A nanobody against a phage tail assembly protein

The nanobody covered a mostly helical surface of a phage tail assembly protein, where a hydrophobic patch lay between a cluster of charged side chains and the end of the chain. All structures here were modeled, so every effect on binding is a prediction rather than a measurement.

Target sequence: MSSKTKTANDHVIERDGYAEVTLTRPRQVNGVETAVLRMREPTVEDMERFQDDKGSDAQREVRMIANLCEIPPDDLRKLPLRDYARLQSGVALFTT

Starting nanobody: EVQLVESGGGLVQAGGSLRLSCVASGITVRDAILAWYRQPPGNERDWVATIFMLITSYADSVKGRFTVSRDNAKNTLYLQMNSLEPEDTATYYCWDKLRSIWGQGTLVTVSS

Structure prediction before any mutation:
Amino acid sequence: MSSKTKTANDHVIERDGYAEVTLTRPRQVNGVETAVLRMREPTVEDMERFQDDKGSDAQREVRMIANLCEIPPDDLRKLPLRDYARLQSGVALFTT
Amino acid sequence: EVQLVESGGGLVQAGGSLRLSCVASGITVRDAILAWYRQPPGNERDWVATIFMLITSYADSVKGRFTVSRDNAKNTLYLQMNSLEPEDTATYYCWDKLRSIWGQGTLVTVSS
């Protein structure tokens, strides 16, 4: 269990196999007041599954991020755009 | 068979602009994790930009000057390069992360 330091902004910290994404303030997520979401690193199998998903690019992205963070998609849809952008930065940590 | 073919490179003066294209076959650009890399003469390949779904990322050296995009109908990845500097001189490659497939590259030379 080791932490790998990567170039990250103030809101995204890479850990071993996941990213910690800090929201702009605590939000109700999955029935719990939450300030930090854990986003697992996607596997190739995850990416194959996400590529098969249907809908608009935005809908597919929301479901992907919700899956990686293990939260309900509807809770993700309710987040302010600036919090969603932080989650996008979490994904970007793993795709670059 | 998956192929990536870059084009649009050439000679341009500092301060100028170029748009590179990467035409893909055998994959759907909309669903792919695609990146641009560049290899300056005598140096290693450096990451430039990545696009996946609605998420784009850029190396610090190109932020604000370069824009990665795609045209799903043409199955083509683009790199718009503005305010070019001599340090941007390199062979530019497109890359499919999941399949680890590179294009053959297109040379960009930026003169002072």
């Amino acid at each position: 269990m080791s932490s790998k330091t990567k170039t990250a902004n103030d809101h995204v910290i890479e850990r071993d196999g996941y990213a910690e994404v800090t929201l702009t303030r605590p939000r109700q997520v999955n029935g719990v007041e939450t300030a930090v979401l854990r986003m697992r690193e996607p596997t190739v199998e995850d990416m194959e599954r996400f590529q098969d998903d249907k809908g608009s690019d935005a809908q597919r992205e929301v479901r992907m991020i919700a899956n990686l963070c293990e939260i309900p998609p509807d809770d993700l849809r309710k987040l302010p755009l600036r919090d969603y952008a932080r989650l996008q930065s979490g994904v970007a940590l793993f795709t670059t | 068979e998956v192929q990536l073919v870059e084009s649009g490179g050439g000679l341009v003066q500092a301060g100028g602009s170029l748009r590179l294209s990467c035409v893909a076959s055998g994959i759907t650009v909309r669903d792919a994790i695609l990146a641009w890399y560049r290899q300056p003469p005598g140096n290693e390949r450096d990451w430039v930009a990545t696009i996946f779904m609605l998420i784009t990322s850029y190396a610090d050296s190109v932020k604000g000057r370069f824009t990665v995009s795609r045209d799903n109908a043409k199955n083509t990845l683009y790199l718009q390069m503005n305010s070019l500097e001599p340090e941007d001189t390199a062979t530019y490659y497109c890359w499919d992360k999941l399949r680890s497939i590179w294009g053959q590259g297109t040379l960009v030379t930026v003169s002072s």

Numbering runs sequentially along each chain, not by an antibody scheme. Mutated residues are always the nanobody's, and the residues they touch are the target's. Each candidate was built on and compared with the baseline, the best design up to that point.

The first candidate was D31G+T50S. D31, in CDR1, had made a salt bridge with R60 and a backbone hydrogen bond to Q51, while T50, in CDR2, only grazed T95 and T96. It ranked better and became the baseline. G31 gave up most of its contact, but S50 settled against T95 and hydrogen-bonded to its backbone. The nanobody's W95 also reached T96, and its K97 bonded to the backbone of F94 and T96. A closer hold on the target's tail may have outweighed the lost salt bridge.

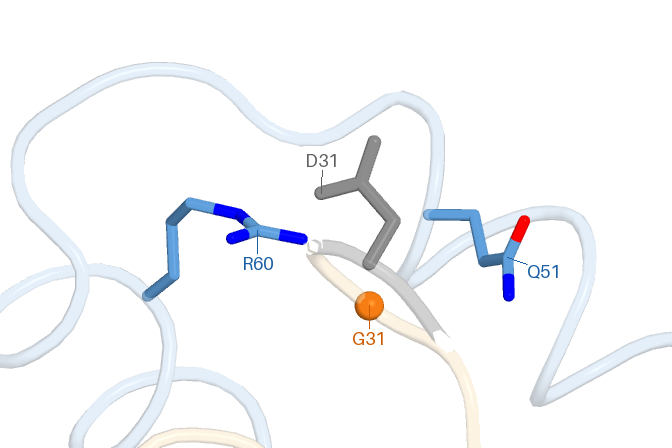
D31G near Q51 and R60, with the old side chain gray, the new one orange and target residues blue. Dashes in these pictures mark polar contacts in a single prediction; the description keeps to bonds found in a majority of the models.

S50T+K97P altered two residues bonded to that tail's backbone, S50 at T95 and K97, in CDR3, at F94 and T96. The calculation strongly disfavored it. T50 hardly reached T95, P97 made no lasting contact, and the salt bridges to target D57 disappeared. Proline has no hydrogen-bond donor, so it probably could not take over lysine's role.

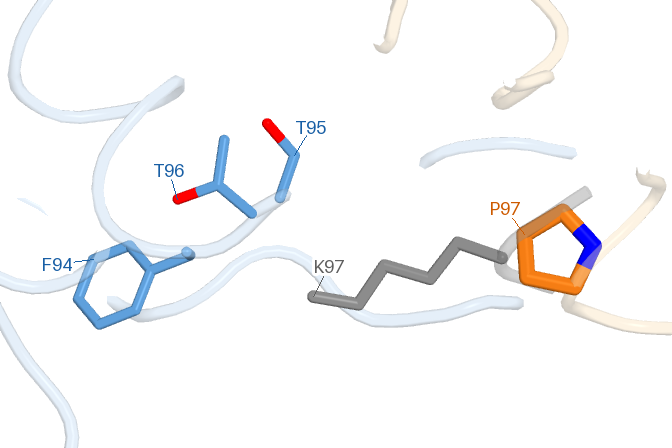
K97P beside target F94, T95 and T96.

R30Y+S50A replaced the same serine and a CDR1 arginine that paired with D57, bonded to the backbone of G55 and lay against the like-charged R60. This was a far poorer predicted binder, with no reliable placement on the target. Losing both a charge and the serine hydroxyl may have weakened opposite ends of the interface.

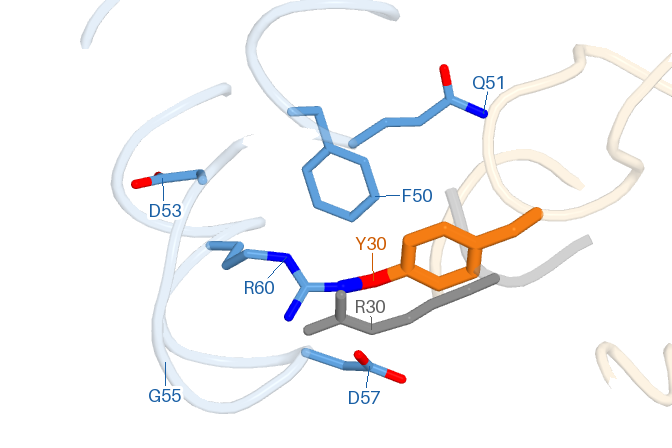
R30Y with target Q51, G55, D57 and R60.

In S50Y+L54K, the serine's contact with T95 was changed along with L54, a CDR2 residue resting on D57 and A58 with its backbone bonded to E61. It ranked much worse, and the model could not settle on a complex. Tyrosine may have been too large for the serine's place, and the nearby acids evidently did not make lysine enough to compensate.

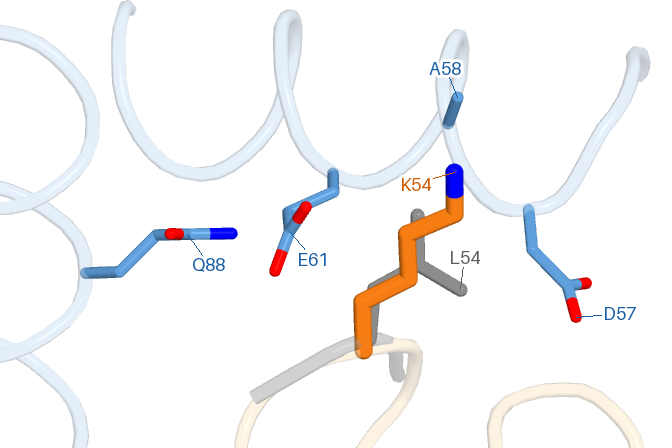
L54K near target D57, A58 and E61.

A32M+I55P paired a CDR1 alanine that just brushed Q51 with a CDR2 isoleucine nestled among E61, Q88, V91 and A92. The result was heavily disfavored and had no dependable binding geometry. Proline could have distorted the loop and removed hydrophobic contact, although the larger methionine might also have contributed.

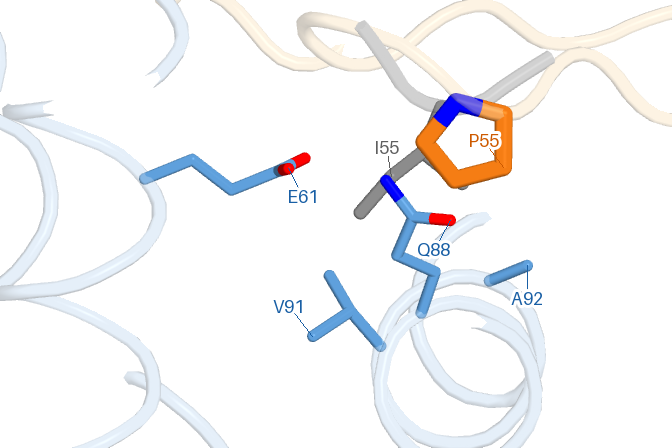
I55P among target E61, Q88, V91 and A92.

Next came G31P+W95F. The glycine had only fleeting contact with M47, Q51 and R60, and the CDR3 tryptophan leaned on T96. Predicted binding was far poorer. P31 did rest against Q51, but F95 lost steady contact, and the salt bridge from nanobody R70 to D57 broke. The smaller ring perhaps fell short of the tail, while proline may have constrained CDR1.

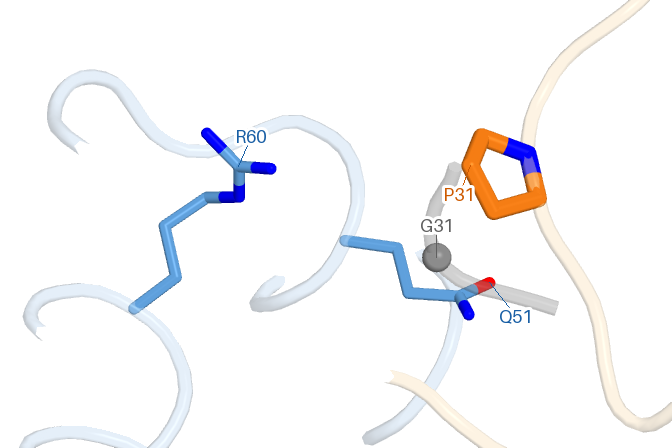
G31P beside target Q51 and R60.

R30N+L54F changed the arginine paired with D57 and the leucine lying over D57 and A58. It ranked far below the baseline. N30 barely reached the target, whereas F54 kept the leucine's contacts and added packing against E61. Elsewhere, nanobody F52 left T95, M53 left M64, and K97 lost its bond to F94, suggesting that a local gain came with a poorer overall fit.

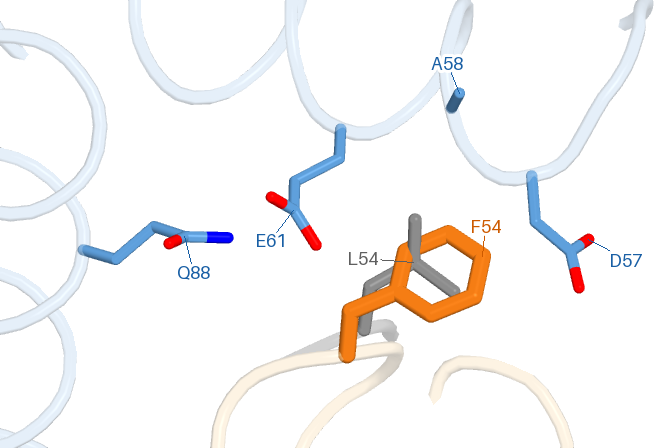
L54F with target D57, A58 and E61.

M53Y+I55Q put more polar side chains into CDR2, where M53 had lain against R60, E61 and M64, and I55 against E61, Q88, V91 and A92. The calculation disfavored this by a wide margin. Y53 kept its neighbors and bonded to the backbone of target F50, but Q55 retained only Q88. Leaving the nonpolar V91 and A92 was a plausible cost, and nanobody R30 also lost its salt bridge.

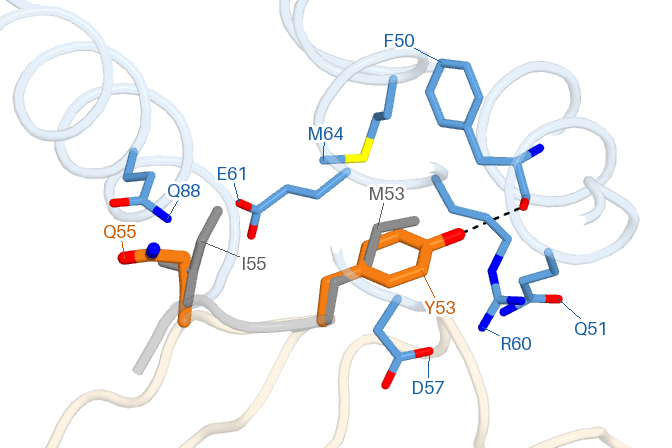
M53Y and I55Q with target F50, R60, E61, M64 and Q88.

R30S+K97T shortened two basic residues, the arginine that engaged D57 and G55 and the lysine that held F94 and T96. It ranked worse. S30 still hydrogen-bonded to D57 and R60, but T97 had no stable partner, and nanobody S50 and W95 both let go of the tail. That loosening seemed the likelier cause.

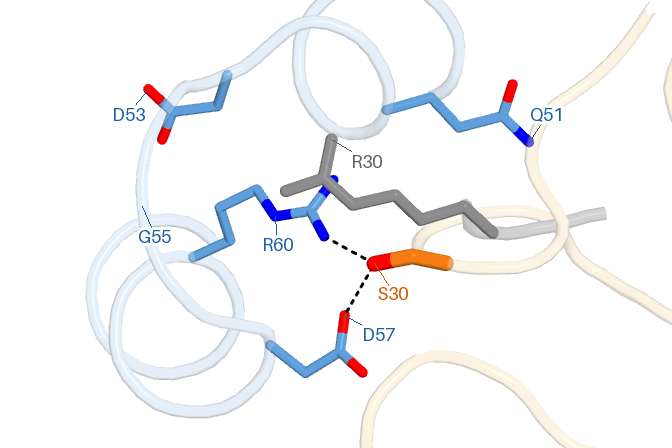
R30S near target G55, D57 and R60.

L54K+K97Q replaced the leucine over D57 and A58 and the lysine at the tail's backbone. This proved a much poorer predicted binder, without a trustworthy docked arrangement. Glutamine can donate hydrogen bonds but lacks lysine's reach and charge, which may have mattered, though its effect could not be separated from that of L54K.

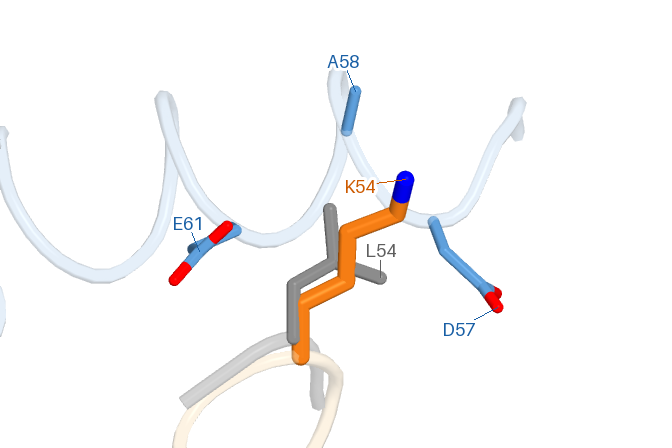
L54K beside target D57, A58 and E61.

G31N+I55L added a side chain at the glycine near Q51 and R60 and moved a branch in the isoleucine facing V91 and A92. It ranked far worse, and its position on the target was uncertain. No contacts were available to explain why such modest changes cost so much; either site might have been sensitive to shape.

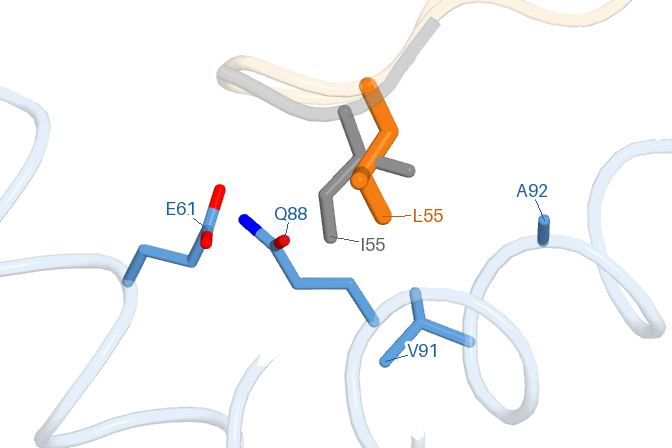
I55L among target E61, Q88, V91 and A92.

I55T+W95F shrank both that isoleucine and the tryptophan on T96. The pair was strongly disfavored. T55 hydrogen-bonded to E61 and still touched Q88 and A92, but lost V91. F95 again made no steady contact, and nanobody S50 came away from T95. The new polar bonds apparently did not repay the lost packing.

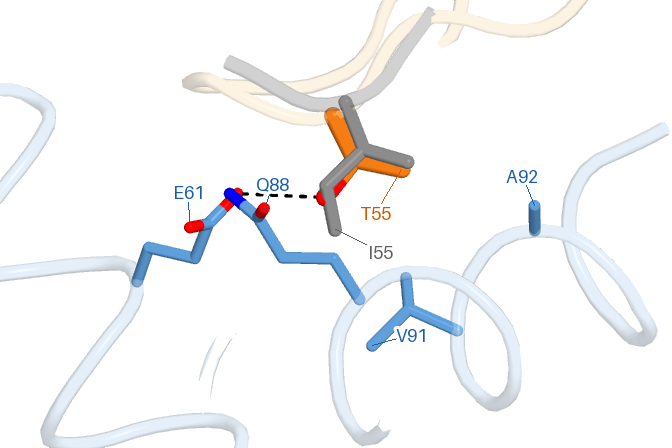
I55T with target E61, Q88, V91 and A92.

In I33V+K97P, a CDR1 isoleucine spanning M47 and T95 was changed together with the lysine bonded to F94 and T96. The candidate ranked far worse. V33 touched only M47, P97 found no partner, and nanobody W95 slipped off T96. Both mutations withdrew contacts from the tail, which probably explained the drop.

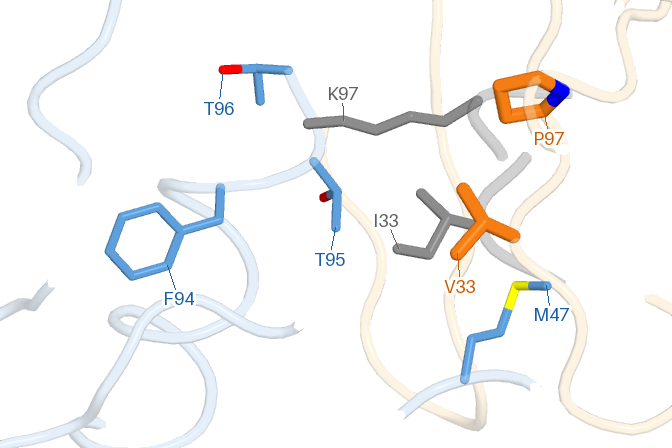
I33V and K97P with target M47, F94, T95 and T96.

F52L+M53L changed adjacent CDR2 residues. F52 had covered M47, M64, V91 and T95, and M53 had lain along R60, E61 and M64. The calculation favored it, and it became the baseline. L52 kept all but V91, while L53 retained the methionine's contacts and added D57. The leucines may have fitted more snugly while keeping the patch covered, but neither was tested alone.

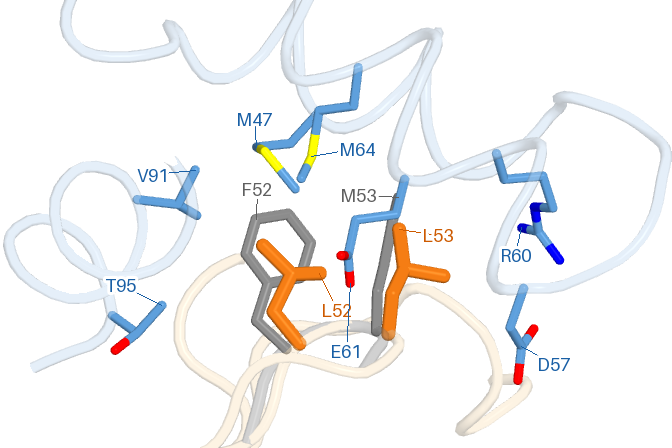
F52L and M53L with target M47, D57, R60, E61, M64, V91 and T95.

S50D+K97I returned to the serine on T95 and the lysine on F94 and T96. It was a far poorer predicted binder. D50 still touched and hydrogen-bonded to T95, though no longer to its backbone. I97 merely skimmed T95, and nanobody I33 lost contact with it. Trading a positive charge for a negative one probably suited the target's carboxyl terminus poorly.

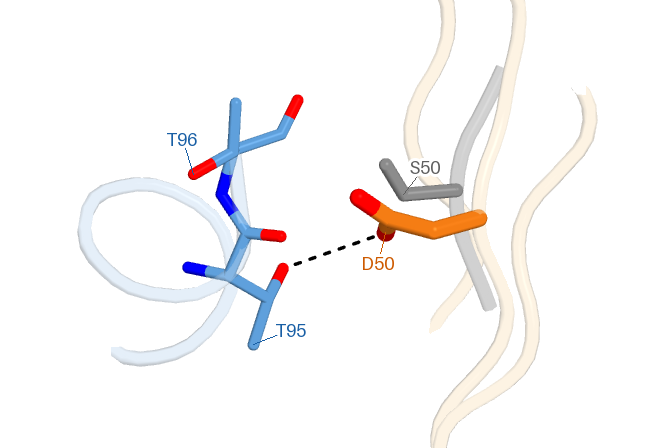
S50D beside target T95 and T96.

R30S+L98V replaced the arginine that paired with D57 but sat close to R60, and a CDR3 leucine resting on V44. It ranked better and was carried forward as the baseline. S30 hydrogen-bonded to R60 and, through its backbone, to Q51. V98 lay against M47, and nanobody R99 gained a bond to Q51. Relief of the repulsion with R60 may have helped. R30S had earlier ranked worse alongside K97T, so its value probably depended on context, including an intact hold on the tail.

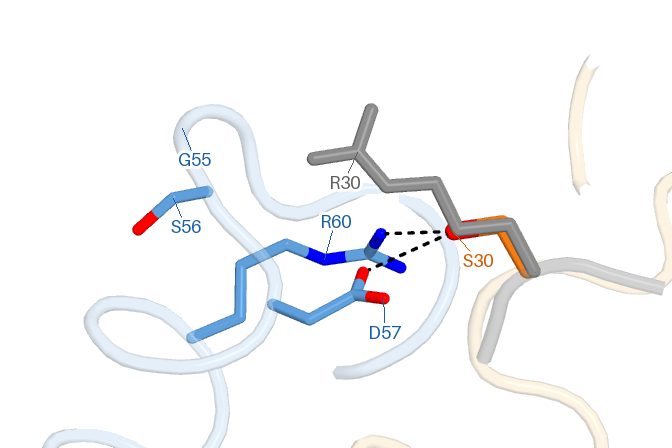
R30S near target G55, D57 and R60.

I55F+K97P changed the isoleucine set among E61, Q88, V91 and A92, and the lysine bonded to the tail. The calculation was strongly against it and gave no credible complex. The ring may have crowded the isoleucine's site, but every candidate with K97P had fared badly, so phenylalanine could not be singled out.

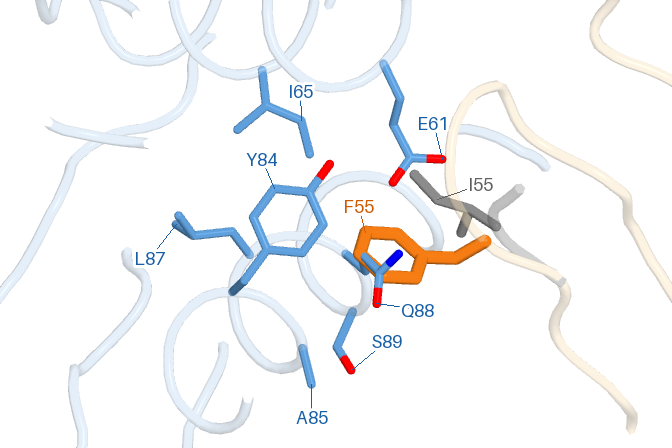
I55F laid onto the earlier design's pose, near target E61, I65 and Q88.

S50R+L54F enlarged the serine against T95 and the leucine over D57 and A58. It ranked well below the baseline, with no well-defined binding mode. Arginine was probably too bulky, in keeping with the poor showing of every candidate that replaced S50, although L54F had also appeared in a disfavored pair.

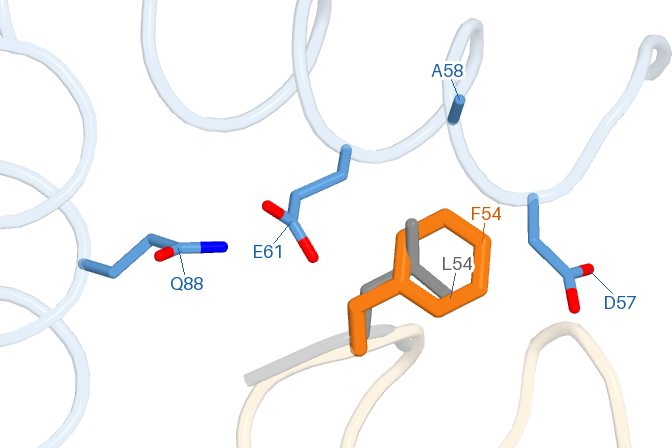
L54F near target D57, A58, E61 and Q88.

The best design overall was therefore the R30S+L98V baseline, carrying R30S+D31G+T50S+F52L+M53L+L98V. It ranked far better than the start, and its interface was predicted with confidence.

Final nanobody: EVQLVESGGGLVQAGGSLRLSCVASGITVSGAILAWYRQPPGNERDWVASILLLITSYADSVKGRFTVSRDNAKNTLYLQMNSLEPEDTATYYCWDKVRSIWGQGTLVTVSS

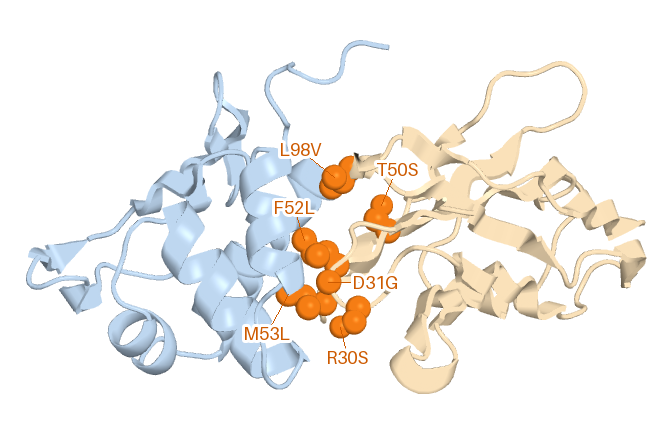
The final complex, with the target pale blue, the nanobody pale orange and side chains that differ from the start shown as orange spheres.

The predictions favored a binder that held the target's tail, F94 to T96, with a small hydroxyl side chain at nanobody position 50, lysine at 97 and tryptophan at 95, with framework W47 also against T96. They favored aliphatic side chains over the middle of the site: nanobody I33 and V98 on M47, leucines at 52 to 54 across M47, M64 and the helix bearing D57 to E61, and I55 against V91 and A92. At the polar edge, the preferred design used nanobody T28, S30 and R99 to bond with Q51, S30 also with R60, and framework R70 and N72 with D57, while position 31 stayed glycine.

The calculation disfavored candidates that introduced proline into these loops, shrank nanobody W95, or replaced S50, L54, I55 or K97. Because mutations always came in pairs, these were patterns rather than isolated effects. Across them, keeping the tail bonded and the hydrophobic patch covered appeared to matter more to predicted binding than keeping any one salt bridge from CDR1.